# Reading a Nanobody Interface on a Fungal Methyltransferase-Domain Protein

The target is a methyltransferase domain-containing protein from Eurotiales, an order of fungi; the sequence shown may be only one domain of it. Enzymes of this broad class transfer methyl groups to other molecules. The binder is a nanobody, a single antibody domain that usually meets its target through three loops, CDR1, CDR2 and CDR3.

Target: MAAPPNGRTHTKIAGTPDYDDPTFWDTKFATGRDVGEWLNSGEMLIDAVVSHLESRSATNPRVLHLGPGISKLGIKLCDEFMKRDWAGNGIVNVDFSAEAVRLGQETESKRDQSHAMGWVQANLRSWADVSRLAPFSPFDVVLDKSTSDAIATSTPVTFPLSSDASTTCPTVQEIVDKHGAIELSPVELLALHLAPLVQEGALWVTLSYSTMRFDNLSHMTQYWTVVSRTPFKAPQGETSSFAYAPEVFHWMYILQRK

Starting binder: EVQLVESGGGQVETGGSLRLSCQASGSTFSSYNMAWFRQRPGKEREFVATILARGSFTTYGSSVKGRFTISRDNAKSTVYLQMNSLKPEDTAVYYCYARRSSYDSWGQGTQVTVSS

Residues are numbered sequentially along each chain as shown, not by an antibody scheme.

The site on the target mixes several kinds of surface. Trp127, Ala134, Pro135, Pro138, Pro170, Pro196 and Tyr223 offer nonpolar or aromatic area. Asn60, Ser137 and Gln199 are polar, Arg62 and Arg257 are positively charged, and Asp140, Glu174 and Glu200 are negatively charged.

Everything said here about structure and binding comes from computed models, not from laboratory measurement. Whether any of these designs really binds is unknown.

Each candidate below changes the parent, meaning the best design so far. Try to predict each result before reading the answer.

## 1. Candidate 1

What happens when the arginine at position 99, in the binder's CDR3, becomes serine (R99S)?

The candidate comes out far behind in the prediction, so the starting design remains the parent. In the parent, the binder's Arg99 forms a salt bridge with the target's Asp140, and its side chain hydrogen-bonds to the backbone of Asn60 and Pro138. It also packs against Pro138 and Arg62, despite sharing a positive charge with the latter. With serine, the model finds no reliable placement for the binder. A likely reason is that serine has no charge with which to answer Asp140.

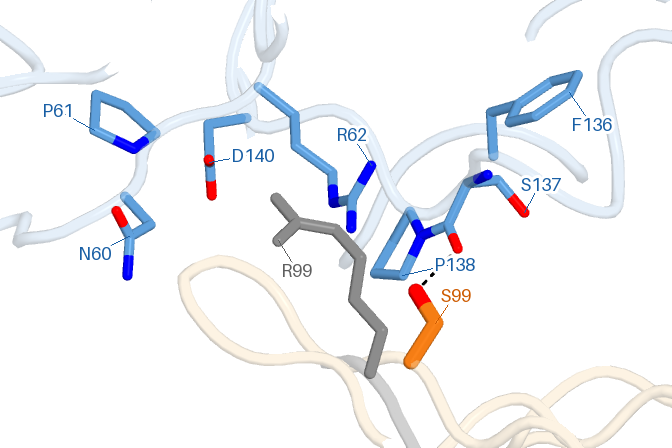
Close-up of R99S, with the old side chain in gray, the new one in orange and target residues, including Asn60, Arg62, Pro138 and Asp140, in blue. Dashes in these pictures mark polar contacts in a single prediction; some don't hold up in repeat predictions, and the text doesn't count them.

## 2. Candidate 2

Position 54 lies in CDR2. What does exchanging its arginine for lysine (R54K) do?

This is a better predicted binder, and it becomes the parent. The binder's Arg54 sits near the target's Arg257, an unfavorable pairing of like charges. Lys54 makes no steady contact with the target. Elsewhere, the binder's Tyr97 gains a hydrogen bond to the target's Arg62. Easing the crowding near Arg257 may help, but lysine is still positive, so the contacts explain the gain only in part.

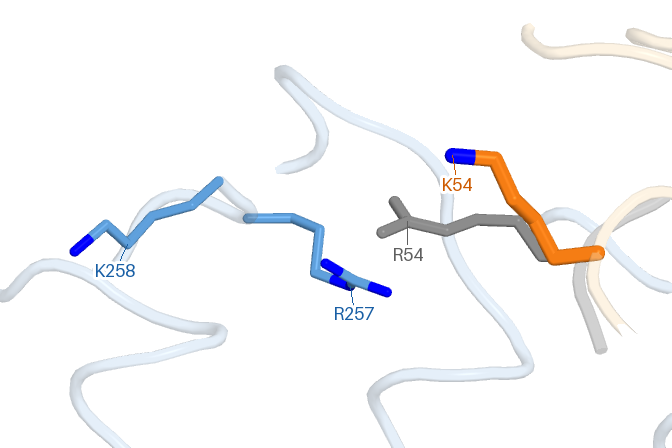
Close-up of R54K, with the target's Arg257 and Lys258.

## 3. Candidate 3

Two substitutions arrive together: T50I in CDR2 and S102K in CDR3. How does the pair fare?

The result is a large predicted loss, and the parent stays. In the parent, the binder's Thr50 packs on the target's Ala134. Ser102 packs on Ala58, hydrogen-bonds with Asp140, and uses its backbone to bond with Thr59, Asn60 and Asp140. None of this can be traced in the candidate, because the model gives no dependable pose. Lysine's bulk may suit the place of a small serine poorly, but the pair cannot show which substitution matters more.

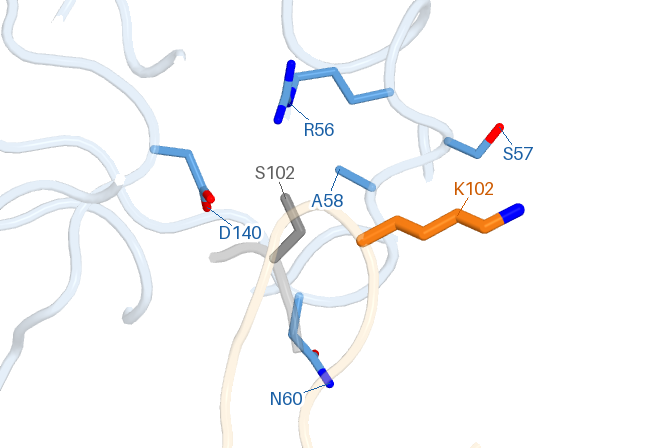
Close-up of S102K, with target residues including Arg56, Ala58, Asn60 and Asp140.

## 4. Candidate 4

Now N33L in CDR1 is joined by S102M in CDR3. Does extra nonpolar surface help?

The candidate is a much poorer predicted binder and is set aside. The parent's Asn33 hydrogen-bonds to both the side chain and the backbone of the target's Ser137 and packs on Pro138. Leu33 only grazes that area. Met102 does pick up packing on the target's Leu53, Arg56 and Asp140, keeps Ala58, and retains several backbone bonds, but the side-chain bond to Asp140 is gone. The binder's Thr59 also loses its packing on the target's Pro135. Leucine's inability to hydrogen-bond through its side chain probably contributes, though the two effects are not separated.

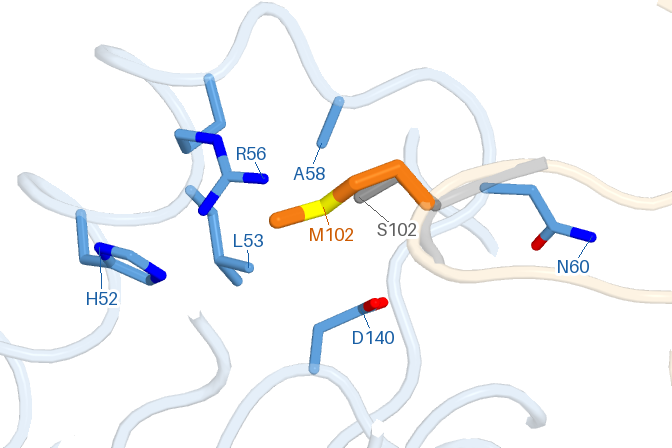
Close-up of S102M, with target residues including Leu53, Arg56, Ala58 and Asp140.

## 5. Candidate 5

What if CDR3 takes two substitutions, R99L and Y103H?

In the prediction, this pair falls far behind the parent, which is kept. Arg99 still has its salt bridge to the target's Asp140 and its bonds to the backbone of Asn60 and Pro138, whereas Tyr103 makes only light contact with the target's Thr59 and Asn60. The candidate has no trustworthy pose to compare. Leucine is uncharged and cannot replace the salt bridge, which is a plausible cause, but the share due to Y103H is unknown.

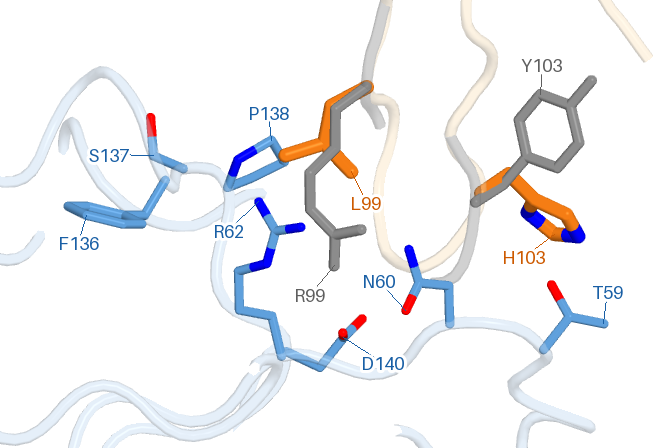
R99L and Y103H laid onto the parent's pose, with target residues including Asn60, Arg62, Pro138 and Asp140.

## 6. Candidate 6

Here R99L returns with a different partner, L52S in CDR2. Is the outcome any different?

Again there is a large predicted loss, and the parent is unchanged. The binder's Leu52 only brushes the target's Ala134, Ser137 and Pro196, so relatively little contact is at stake there. Arg99 has much more to lose: its salt bridge, its hydrogen bonds and its packing. The missing charge at position 99 is again a reasonable suspect. With no settled pose for the candidate, the effect of L52S stays hidden.

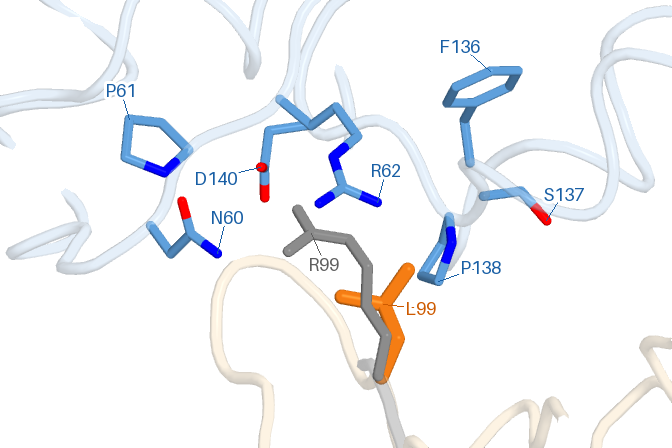
R99L laid onto the parent's pose, with target residues including Asn60, Arg62, Pro138 and Asp140.

## 7. Candidate 7

Can the interface accept two new charges, L52R in CDR2 and S102D in CDR3?

The prediction puts this candidate far behind, and the parent carries on. Ser102 hydrogen-bonds with the target's Asp140 in the parent, while Leu52 touches its neighbors only lightly. The model does not settle on a pose for the double variant. Placing a negative aspartate where serine meets the negative Asp140 would be expected to cause repulsion, although L52R may also do harm.

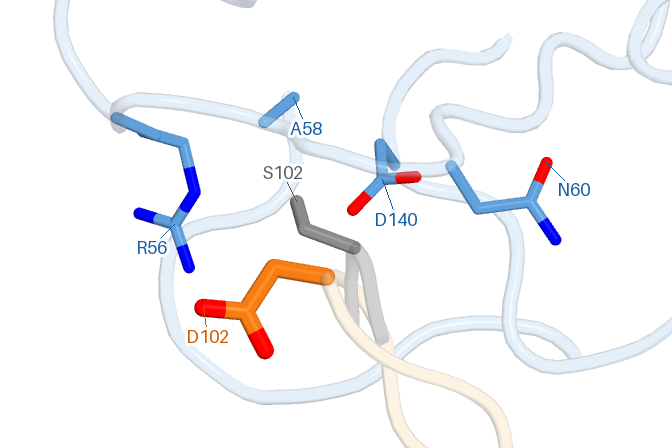
S102D laid onto the parent's pose, with the target's Arg56, Ala58, Asn60 and Asp140.

## 8. Candidate 8

R99S is tried again, this time beside T50E in CDR2. What follows?

The pair is a far poorer predicted binder, so the parent holds its place. The parent's Thr50 packs on the target's nonpolar Ala134, and Arg99 makes its salt bridge with Asp140. The candidate yields no convincing pose. Losing the arginine's charge is probably costly, in line with R99S on its own; whether glutamate at position 50 adds to the damage cannot be told.

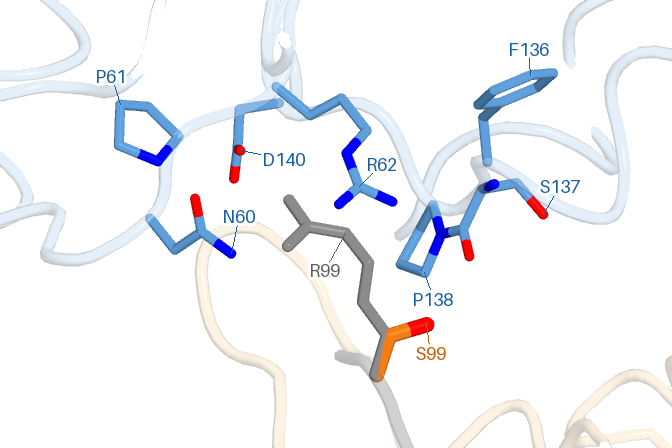
R99S laid onto the parent's pose, with target residues including Asn60, Arg62, Pro138 and Asp140.

## 9. Candidate 9

What does a quiet substitution in CDR1, T28S, change?

Its predicted standing is about the same as the parent's, and the parent is retained. Neither Thr28 nor Ser28 has a steady contact with the target. The two side chains are also alike, both small and both carrying a hydroxyl group. Little contact to alter probably means little effect.

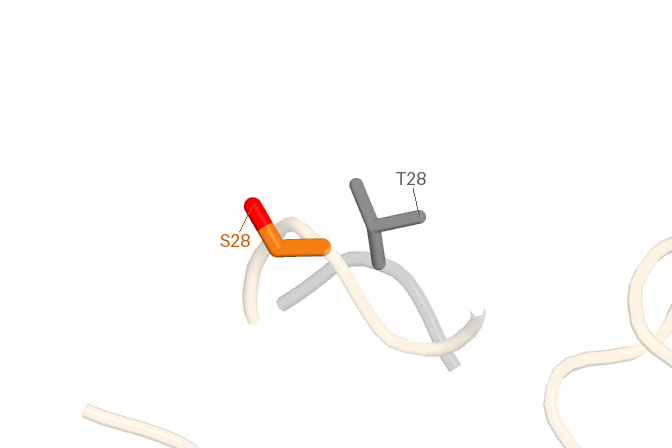
Close-up of T28S, where no target residue is close enough to be drawn.

## 10. Candidate 10

Consider a glycine in CDR2 replaced by phenylalanine, G55F, together with R100K in CDR3. What is the result?

The candidate comes out ahead in the prediction and becomes the parent. Gly55 had no steady contact, whereas Phe55 packs on the target's Pro170, Thr171 and Pro196. The binder's Lys54 now forms a salt bridge with the target's Glu200. There are costs: Ser31 and Ser101 each lose a hydrogen bond to Gln199, and the binder's Thr59 loses its packing on Pro135. Position 100 touches Pro138 and Gln199 only lightly both before and after. The new aromatic surface likely helps, but the substitutions were not tested apart.

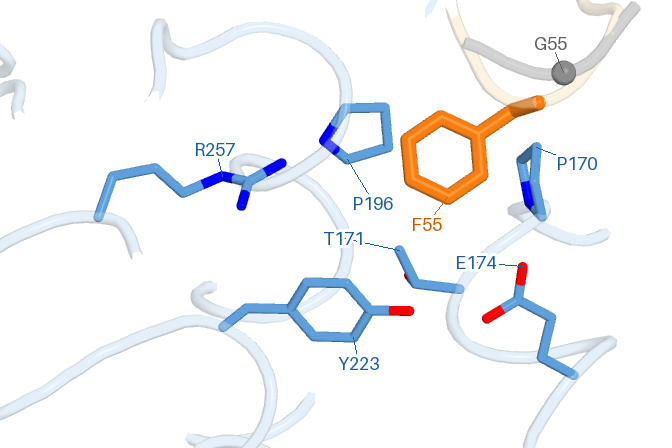
Close-up of G55F, with target residues including Pro170, Thr171, Pro196 and Tyr223.

## 11. Candidate 11

How does the new parent respond to N33S in CDR1 combined with R99V in CDR3?

Poorly: the predicted loss is large, and the parent remains in place. Asn33 had been hydrogen-bonding to the target's Ser137 and packing on Pro138, while Arg99 held Asp140. No pose of the candidate is reliable enough to show what survives. Valine, being uncharged, cannot form the salt bridge, which may account for much of the loss. The part played by N33S is unclear.

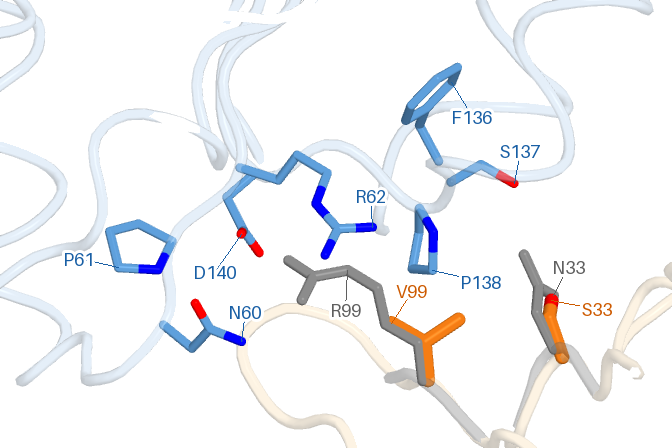
N33S and R99V laid onto the parent's pose, with target residues including Asn60, Ser137, Pro138 and Asp140.

## 12. Candidate 12

What comes of F57I in CDR2 and K100F in CDR3, which remove one aromatic ring and add another?

The pair is a better predicted binder and takes over as the parent. Phe57 packed on the target's Trp127, Ser131 and Pro170; Ile57 keeps Trp127 and Pro170 and exchanges Ser131 for Pro196. Lys100 had only light contacts, but Phe100 packs on Gln199. Nearby, Leu52 now packs on Ala134, and Ser102 gains packing on Asn60 and a hydrogen bond to the backbone of the target's Thr59. Added nonpolar contact is a plausible reason, with credit shared between the two substitutions.

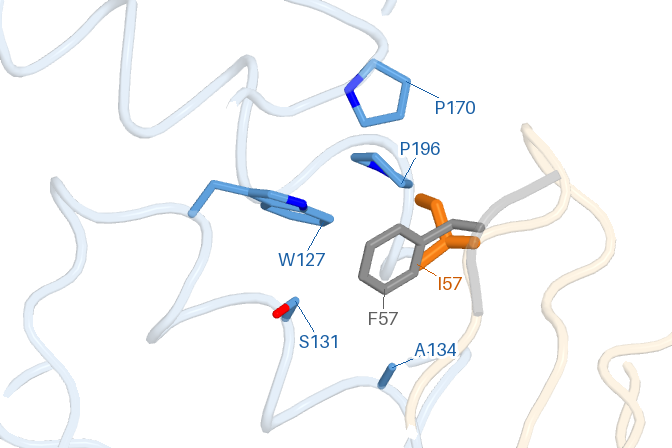
Close-up of F57I, with target residues including Trp127, Ser131, Pro170 and Pro196.

## 13. Candidate 13

Would a large aromatic residue suit position 54? The candidate carries K54W in CDR2 and F100N in CDR3.

It lands far behind in the prediction, and the parent stays. Trp54 does gain packing on the target's Thr171, Ala195, Pro196, Tyr223 and Arg257, but the salt bridge from Lys54 to Glu200 is lost. Phe55 gives up its contacts with Thr171, Pro196 and Tyr223, three residues that Trp54 now covers. Asn100 merely skims Pro138 and Gln199. Ser31 regains a backbone hydrogen bond to Gln199, which does not offset the rest. Tryptophan's lack of charge may matter here, but F100N clouds the cause.

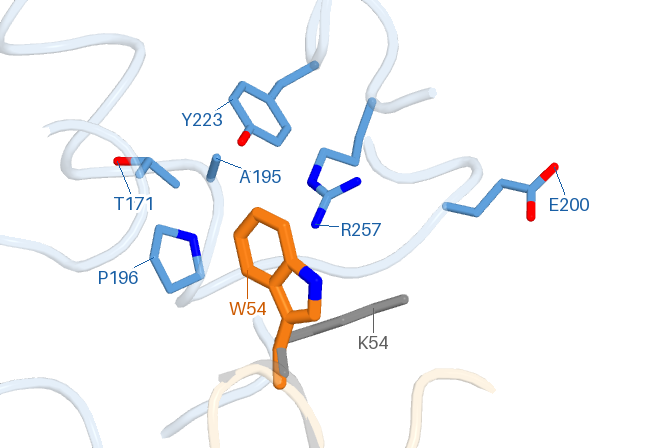
Close-up of K54W, with target residues including Thr171, Pro196, Glu200 and Tyr223.

## 14. Candidate 14

Does position 99 tolerate a branched nonpolar side chain, as in R99I alone?

It does not appear to: the predicted loss is large, and the parent is kept. Arg99 brings a salt bridge to the target's Asp140, hydrogen bonds to the backbone of Asn60 and Pro138, and packing on Arg62 and Pro138. For isoleucine, the model offers no firm pose. Isoleucine could supply nonpolar contact but not a positive charge, which is the likely shortfall.

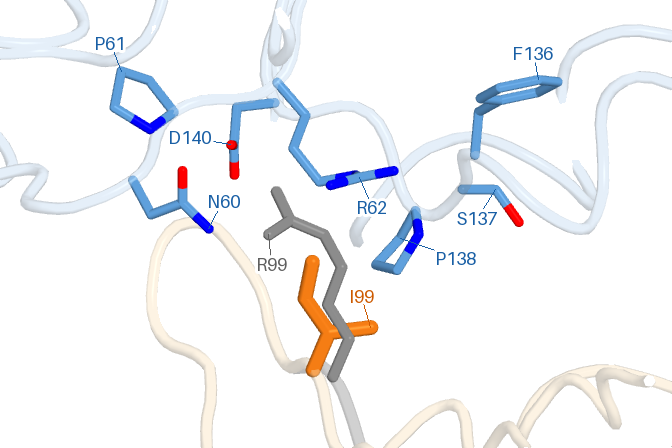
Close-up of R99I, with target residues including Asn60, Arg62, Pro138 and Asp140.

## 15. Candidate 15

Tyrosine is large, aromatic and able to hydrogen-bond. Can it stand in for arginine in R99Y?

This too is a much poorer predicted binder, and the parent is unchanged. The contacts at risk are the same as before, above all the salt bridge to the target's Asp140, and once more the binder's placement is uncertain. Size and a polar group seem not to be enough, probably because tyrosine does not carry arginine's positive charge.

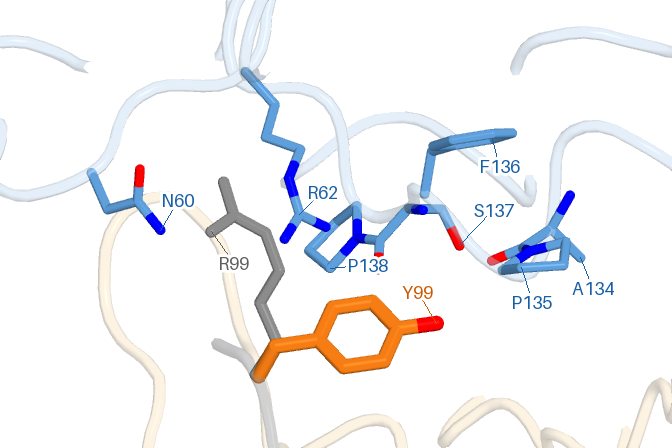
R99Y laid onto the parent's pose, with target residues including Asn60, Arg62, Phe136 and Pro138.

## 16. Candidate 16

What if two side chains are trimmed, with I57V in CDR2 and F100T in CDR3?

A large predicted loss follows, and the parent stands. Val57 still packs on the target's Trp127 and Pro170 but no longer reaches Pro196. Thr100 loses the packing on Gln199 and only lightly meets Pro138. The disturbance spreads: Tyr97 loses its hydrogen bond to Arg62, Arg99 its salt bridge to Asp140, and Ser101 its backbone bond to Gln199. New packing of Thr50 on Pro135 is small compensation. Reduced nonpolar surface may be the root, though the pair hides which substitution matters more.

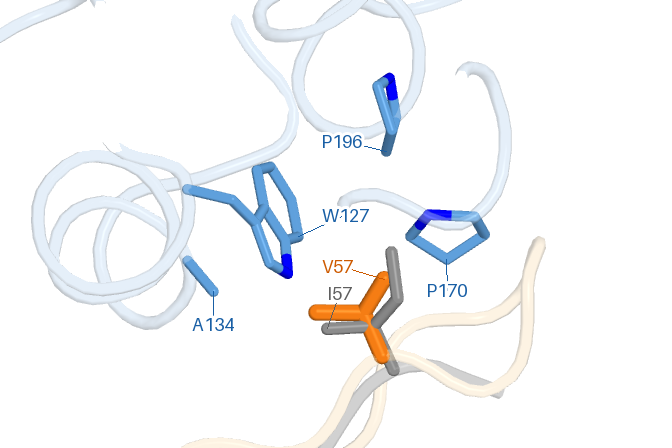
Close-up of I57V, with the target's Trp127, Ala134, Pro170 and Pro196.

## The best design and what this target wants

The best design is the parent left standing after candidate 16. It differs from the start by R54K, G55F, F57I and R100F, and it is predicted to be a far better binder, with a confidently modelled interface.

Final binder: EVQLVESGGGQVETGGSLRLSCQASGSTFSSYNMAWFRQRPGKEREFVATILAKFSITTYGSSVKGRFTISRDNAKSTVYLQMNSLKPEDTAVYYCYARFSSYDSWGQGTQVTVSS

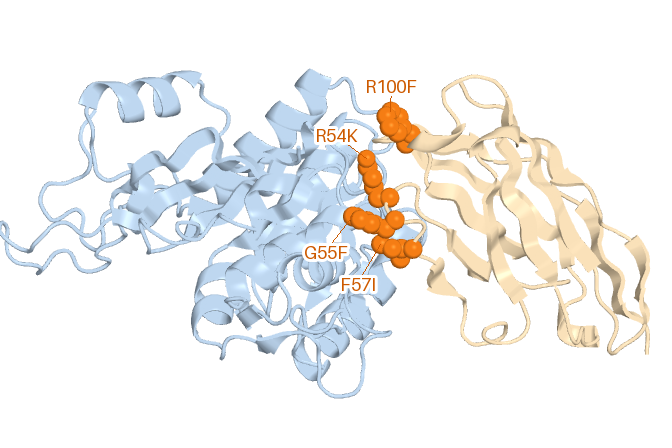
The whole final complex, with the target in pale blue, the binder in pale orange and the side chains that differ from the start as orange spheres.

The clearest lesson concerns position 99 in CDR3. The predictions favor arginine there, facing the target's Asp140 and the backbone of Asn60 and Pro138. Serine, isoleucine and tyrosine each fail alone, and leucine and valine fail in combinations, so uncharged replacements are best avoided.

In CDR2, lysine at position 54 is favored over arginine, and in the final model it pairs with Glu200. Tryptophan there did badly, but only alongside F100N. Next to it, the predictions favor a broad aromatic side chain at position 55, over Pro170, Thr171, Pro196 and Tyr223, and isoleucine at position 57, against Trp127, Pro170 and Pro196. Phenylalanine at position 100 can pack on Gln199. These three preferences come from paired substitutions, so they are less certain.

Small polar residues look right at two further places: asparagine at position 33, bonding with Ser137, and serine at position 102, among Ala58, Thr59, Asn60 and Asp140. Every replacement tried at either position came out far behind, but always with a partner. The same caution applies to Thr50 and Leu52, near Ala134, where no tested change helped. Position 28, without steady contact, seems to matter little.

Overall, the predictions favor a positive charge facing Asp140, another near Glu200, nonpolar side chains over the proline-rich patch, and compact polar groups where the target offers hydrogen bonds.